The starting design is a nanobody that sits across a strand and a helix of its target, a glycosyltransferase family 1 protein from Glycomyces. All structures and binding effects here are inferred by computation, not observed.

Target sequence: MTVLFVAPKSAWRRALAAETRAAADAGHRVRLLAEEHPDWELTPLDERVEVAWTGASEIRAPEPTFVAIVLRRIPLAILRRLGRGPLRGLPSWWRRTVLGPITRRRWPQTQALREAHRRAAVEAVLAEGDFDWLVLHEPQAVELSAAALPALLEARPDLVTTFSFETRAEAARA

Starting nanobody: EVQLVESGGGLVQAGGSLRLSCVASGISLSSFYLAWYRQPPGNERDWVATISKRKAIYADSVKGRFTVSRDNAKNTLYLQMNSLEPEDTATYYCWDSTKAIWGQGTLVTVSS

Computed backbone of the complex, before any changes:
Amino acid sequence: MTVLFVAPKSAWRRALAAETRAAADAGHRVRLLAEEHPDWELTPLDERVEVAWTGASEIRAPEPTFVAIVLRRIPLAILRRLGRGPLRGLPSWWRRTVLGPITRRRWPQTQALREAHRRAAVEAVLAEGDFDWLVLHEPQAVELSAAALPALLEARPDLVTTFSFETRAEAARA
Amino acid sequence: EVQLVESGGGLVQAGGSLRLSCVASGISLSSFYLAWYRQPPGNERDWVATISKRKAIYADSVKGRFTVSRDNAKNTLYLQMNSLEPEDTATYYCWDSTKAIWGQGTLVTVSS
Repeated sequence: MTVLFVAPKSAWRRALAAETRAAADAGHRVRLLAEEHPDWELTPLDERVEVAWTGASEIRAPEPTFVAIVLRRIPLAILRRLGRGPLRGLPSWWRRTVLGPITRRRWPQTQALREAHRRAAVEAVLAEGDFDWLVLHEPQAVELSAAALPALLEARPDLVTTFSFETRAEAARA
Repeated sequence: EVQLVESGGGLVQAGGSLRLSCVASGISLSSFYLAWYRQPPGNERDWVATISKRKAIYADSVKGRFTVSRDNAKNTLYLQMNSLEPEDTATYYCWDSTKAIWGQGTLVTVSS
């Protein structure tokens, strides 16, 4: 079978790596929608897994020019020059006390953009329909697919949909 | 070297058409999905269209006006933009989901 794992935030990477490997070991064609994260180096995906990345982690709400230049670039350039020896904490202090509140105020905008990007990626792989078994591996996969699932299940009554991969049960159905 | 290079952007009157191209070099285009995104001046990057090997999907704002296609022999992704509106003014980027790379972007300006 072709098994599609949907993990748009990839929160449980160790479980993803283990379950996708188990599906590939069982002879399935394994497809995965995942999000880039440095910690994938700690839990690498099996090379048989066809991965599509959302790209959402690279999306950020744009900063106004005043903030980008006057509050970030210029002050940090100055503080990095001055932050030696006993003053080496000045750039970090500036980030926490001045830039931190600005970043926190803009965080909902960044999250909305990332959510839209993840939703588009989930919709694309579901609409493609190149799978016989859908694994919605995290709560956000369920949330982002909720609008499309009823029509998909009606059009594909033979589609297997689960929240995890289980080798024995799926081997018995093949 | 691995990269995506967008081209075909420019200035066009409202109601006009443009065709954008995204050429992959150093790699083959993704077998999973490819996408177009756009970033209006001073705003966030928005999804425009996605194409997989079986289907193309569009954002509601561009449905019926834009068409995405791919030519695997030329290693190129296309975006045909018709009936352009001033709201379509943005830098357009292509995205390769397997390689997790963006192109450099091509600017489209639609004047009224």

Numbering runs sequentially along each chain, without an antibody scheme. Binder Y33, W95 and S97 hydrogen-bond to the backbone of target W53 in the strand, while binder F32 spans target A52 and V125. The binder's CDR2 and neighboring framework lie along the target helix from L113 to E128. Each trial alters the parent sequence, the best binder so far.

Trial 1. What does S52N+K55R+S97D do to the complex?

Prediction: It is expected to destabilize it greatly. In the parent, binder S52 and K55 touch target E128 and A127, and binder S97 rests on target A52. The variant has no reliable placement. Burying an aspartate against the strand may be costly, but its effect is not isolated.

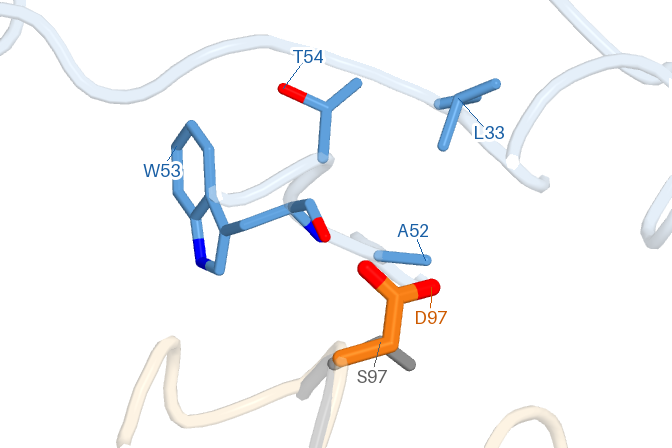
S97D is overlaid on the parent's pose, with the old side chain gray, the new one orange, and target L33, A52, W53 and T54 blue. In every panel, a dashed line is a polar contact in that particular model; some don't hold up in repeat predictions, and the text doesn't count them.

Trial 2. How does Y33A+S97Y fare?

Prediction: Strong destabilization is computed, and the binding position becomes uncertain. Binder Y33 links the target strand to A121 and V125 on the helix. Alanine probably leaves a hollow there, while tyrosine at binder position 97 may crowd the strand.

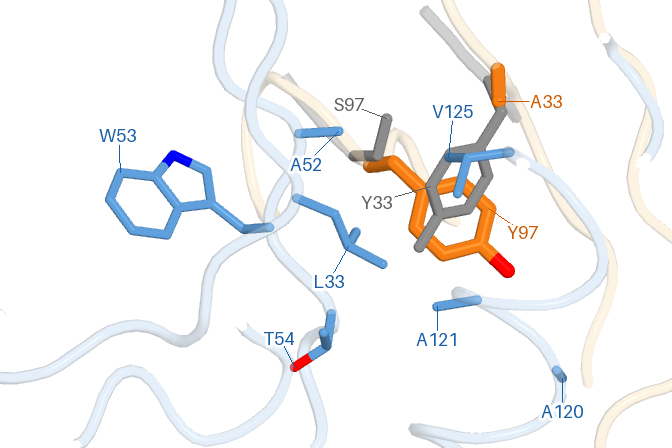
S97Y and Y33A are superimposed on the parent's pose near target A52, W53, A121 and V125.

Trial 3. What follows from F32T+S52Y+W95F?

Prediction: The modelled complex is much less stable. Binder F32 covers target R31, E50, V51, A52 and V125, and binder W95 lies along target W53 to G55. Shrinking both may sacrifice packing, and tyrosine may fit poorly beside target E128, though the new contacts are unresolved.

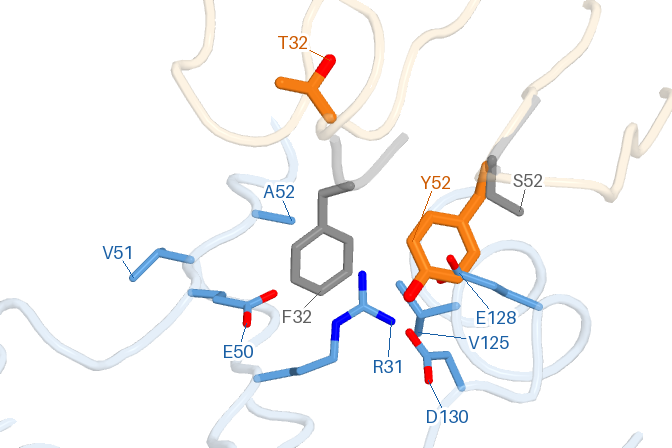
F32T and S52Y are laid onto the parent's pose beside target R31, A52, V125 and E128.

Trial 4. What is the effect of S31E+K55I+A100Y?

Prediction: This set is predicted to stabilize the complex greatly and becomes the parent sequence. In CDR1, serine only grazes target R31, whereas glutamate forms salt bridges with target R29 and R31. In CDR2, isoleucine extends lysine's contact with target A127 to E123 and A124, plausibly suiting this alanine-rich helix face. In CDR3, tyrosine keeps alanine's contacts with target E36 and W53 and adds a hydrogen bond to E58. Elsewhere, binder N43 gains contacts with target P62 and E63, while a few others lapse, including binder T50 against target A124. No single substitution can claim the gain.

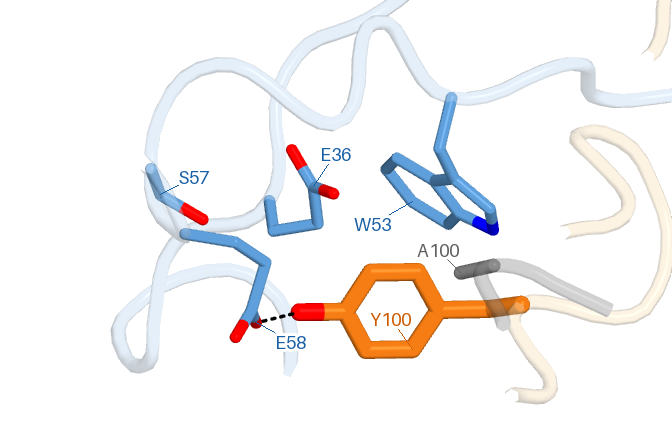
A100Y is shown with target E36, W53, S57 and E58.

Trial 5. How does the complex respond to F32L+Y33L+S97T?

Prediction: It is expected to be far less stable, with no dependable binding geometry. Binder Y33 hydrogen-bonds to the backbone of target W53 and T54. Leucine stays hydrophobic but offers neither a ring nor a hydroxyl, and branched threonine may sit awkwardly against target A52.

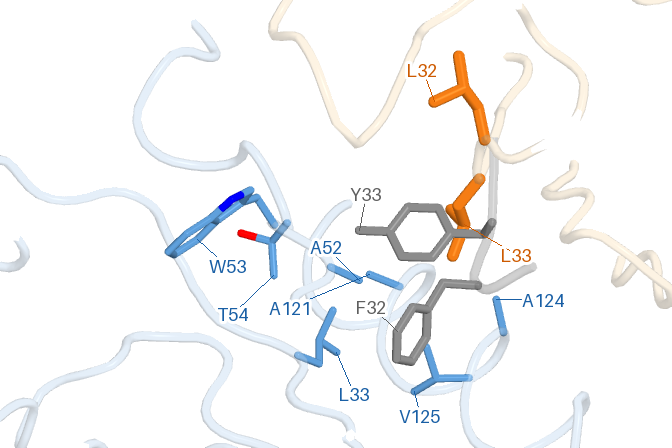
Y33L and F32L appear beside target A52, W53, T54 and V125.

Trial 6. What happens with F32L+Y33L+Y100F?

Prediction: A large destabilization is computed, and the variant cannot be placed with confidence. The leucines again replace rings that touch target V125, while phenylalanine lacks the hydroxyl that binder Y100 can offer target E58. The recurring leucine pair is suspect but is never tested alone.

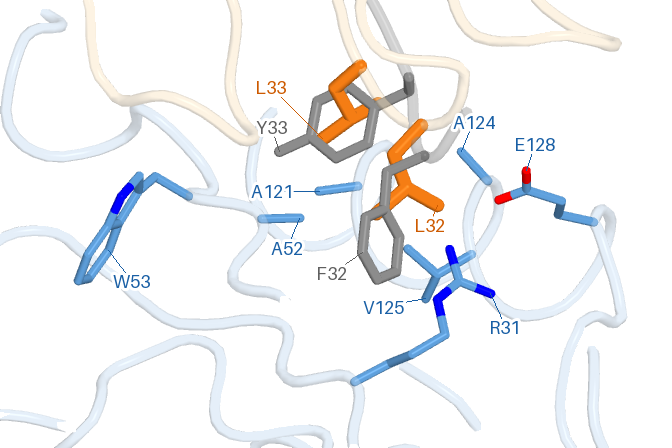
Y33L and F32L are drawn with target R31, W53, V125 and E128.

Trial 7. Where does F32L+Y33T+S97T lead?

Prediction: This combination should sharply destabilize the modelled complex. Threonine has a hydroxyl, but is probably too short to reach both target W53 and A121 as binder Y33 does. No trustworthy structure emerges to separate that from the accompanying changes.

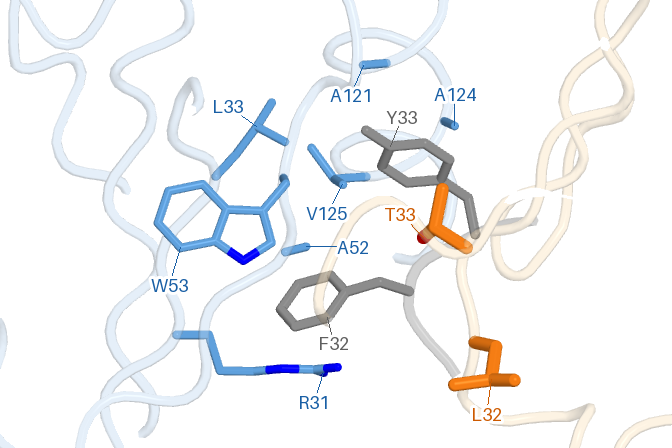
Y33T and F32L are overlaid on the parent's pose near target A52, W53, A121 and V125.

Trial 8. What does S30D+T98S change?

Prediction: The pair is predicted to stabilize the complex and is carried forward. Binder position 30 has no steady target contact before or after. Binder T98 rests on target A52, whereas serine only brushes V51 and W53, and binder Y33 loses its hydrogen bond to target T54. These contacts do not explain the gain.

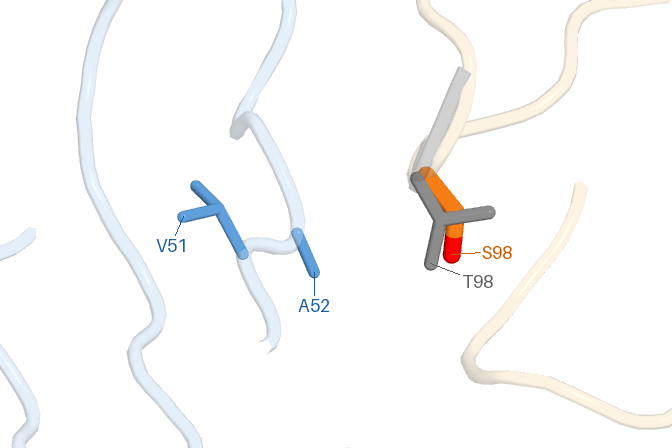
T98S is shown next to target V51 and A52.

Trial 9. How does I55K+I57V+Y100A compare with the parent sequence?

Prediction: Computed stability falls steeply, leaving the binding mode unclear. Binder I55 and I57 together cover target A120, E123, A124 and A127, and binder Y100 now hydrogen-bonds to target E36 and E58. Restoring the original lysine and alanine while shortening I57 probably weakens both patches.

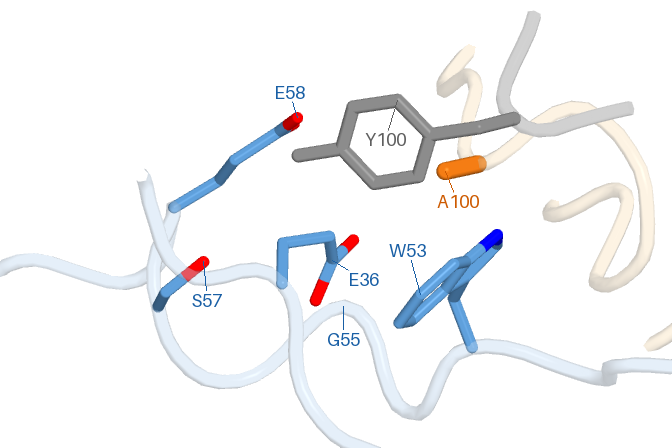
Y100A appears with target E36, W53 and E58.

Trial 10. What comes of E31G+Y33I+R54K?

Prediction: The complex is expected to be strongly destabilized. Glycine loses the backbone hydrogen bond that binder E31 now makes to target R31. Isoleucine keeps tyrosine's contacts with target A121 and V125 but loses L33, A124 and the bond to W53. Lysine still touches target A127 but gives up arginine's packing and hydrogen bonds with E128. Binder S52 and W47 also lose bonds to target E128 and H117, respectively, suggesting a widespread loosening.

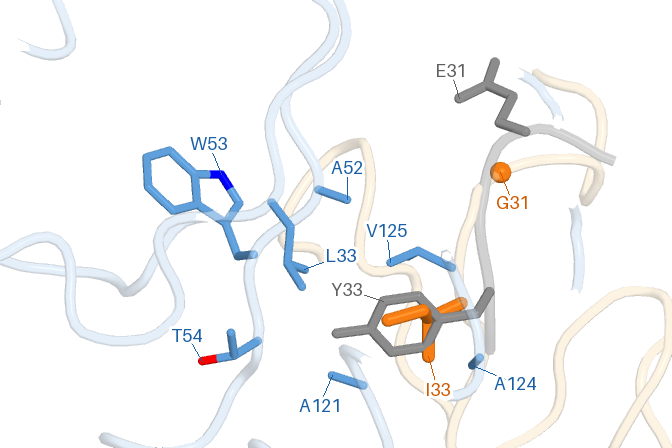
Y33I and E31G are shown with target L33, W53, A121 and V125.

Trial 11. What does I55Y+I57V do?

Prediction: It is computed to destabilize the complex severely, and its contacts cannot be assigned. Both parent isoleucines meet target E123 and A124. Tyrosine may be the wrong shape for that surface, or valine too short to cover it.

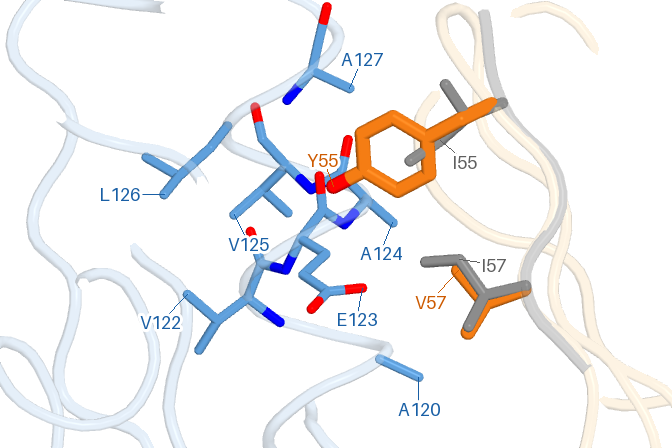
I55Y and I57V are laid onto the parent's pose along target A120, E123, A124 and A127.

Trial 12. How does S97P affect the complex?

Prediction: This substitution alone is predicted to destabilize it greatly, with no reliable arrangement found. Binder S97 pairs backbone to backbone with target W53. Proline lacks an amide hydrogen and restricts the chain's shape, either of which could break that pairing.

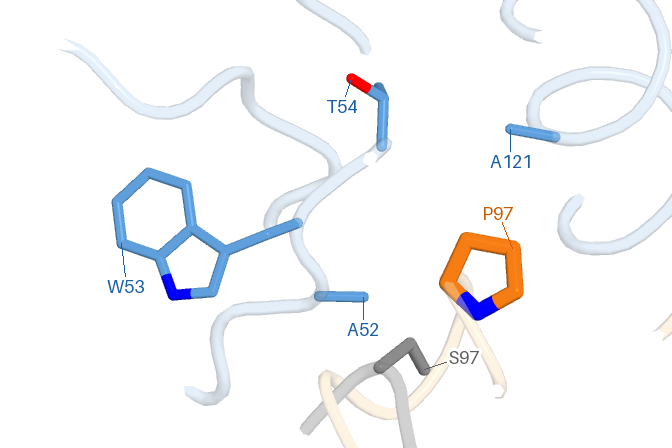
S97P is drawn beside target A52, W53, T54 and A121.

Trial 13. What results from K53L+I57F+Y100N?

Prediction: A much less stable complex is expected, and the variant's position is unresolved. Binder K53 touches target E128 and bonds to it through its backbone. Leucine removes a positive charge there, phenylalanine may crowd the helix, and asparagine probably cannot match tyrosine's reach to target E36 and E58.

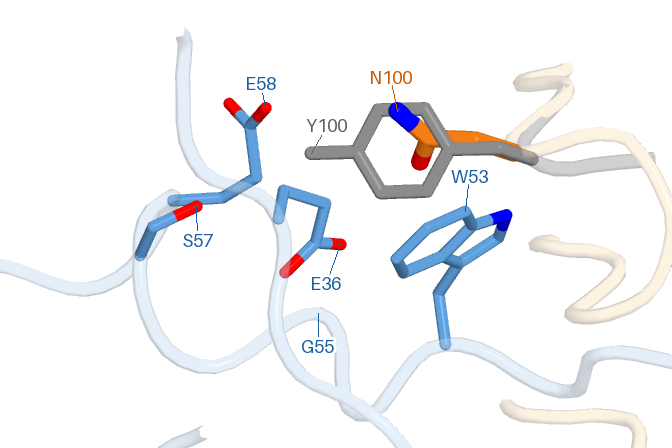
Y100N is superimposed on the parent's pose near target E36, W53 and E58.

Trial 14. How does S52H+I57V+S98G turn out?

Prediction: Heavy destabilization is computed, without a dependable structure. Histidine may not fit where binder S52 touches target A124 and hydrogen-bonds to E128. Valine may reduce helix packing, and glycine may loosen CDR3. Every variant with I57V fares badly, but each has other changes.

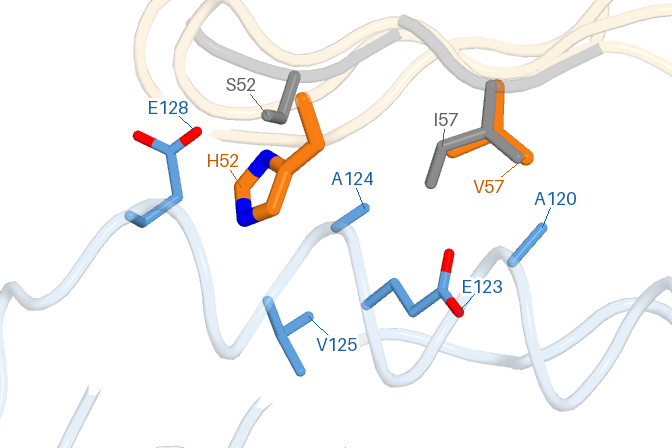
I57V and S52H are overlaid on the parent's pose beside target A120, A124 and E128.

Trial 15. What is the effect of T50I?

Prediction: It is predicted to stabilize the complex and is kept. In CDR2, threonine only skims target H117, A120 and A124, whereas isoleucine settles against H117, A120 and A121. The larger nonpolar side chain likely fills spare room over the helix. Binder Y33 and Y37 gain hydrogen bonds to the backbone of target T54 and G55, respectively, although binder W47 loses one to target H117.

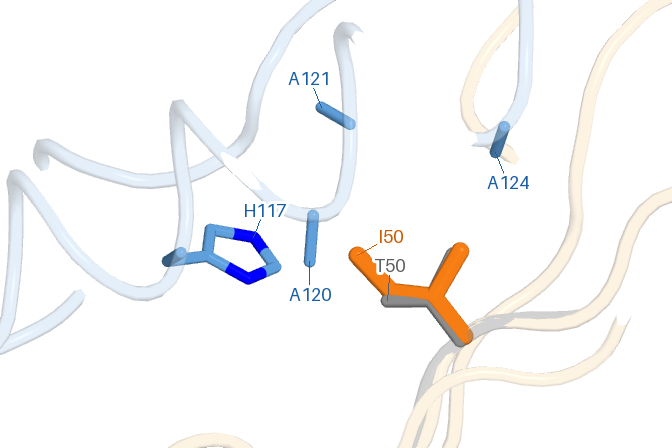
T50I is shown against target H117, A120, A121 and A124.

The best design overall carries S30D+S31E+T50I+K55I+T98S+A100Y. Its interface is confidently modelled, and its complex is predicted to be far more stable than the starting one.

Final nanobody: EVQLVESGGGLVQAGGSLRLSCVASGISLDEFYLAWYRQPPGNERDWVAIISKRIAIYADSVKGRFTVSRDNAKNTLYLQMNSLEPEDTATYYCWDSSKYIWGQGTLVTVSS

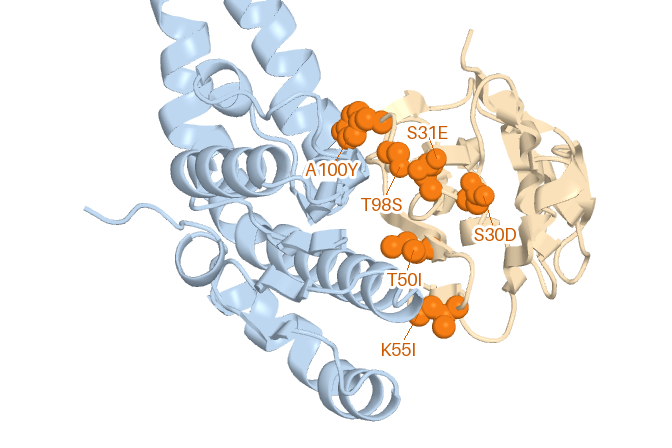
The whole final complex has the target in pale blue and the binder in pale orange, with side chains that differ from the start as orange spheres.

The predictions favor a binder that holds both strand and helix. Along the target strand, they favor aromatic binder residues F32, Y33 and W95, with serine at 97 pairing its backbone with target W53. On the alanine-rich helix, they favor isoleucine at binder positions 50, 55 and 57, and hydrogen bonds from binder S52, K53 and R54 to target E128. Tyrosine at binder position 100 appears to suit target E36 and E58, as does an acidic residue at 31 near the target arginines.

They disfavor proline at binder position 97, smaller replacements for the interface aromatics, and bulky rings at 52, 55 or 57. Only T50I and S97P are tested alone, so the other preferences rest on combined substitutions.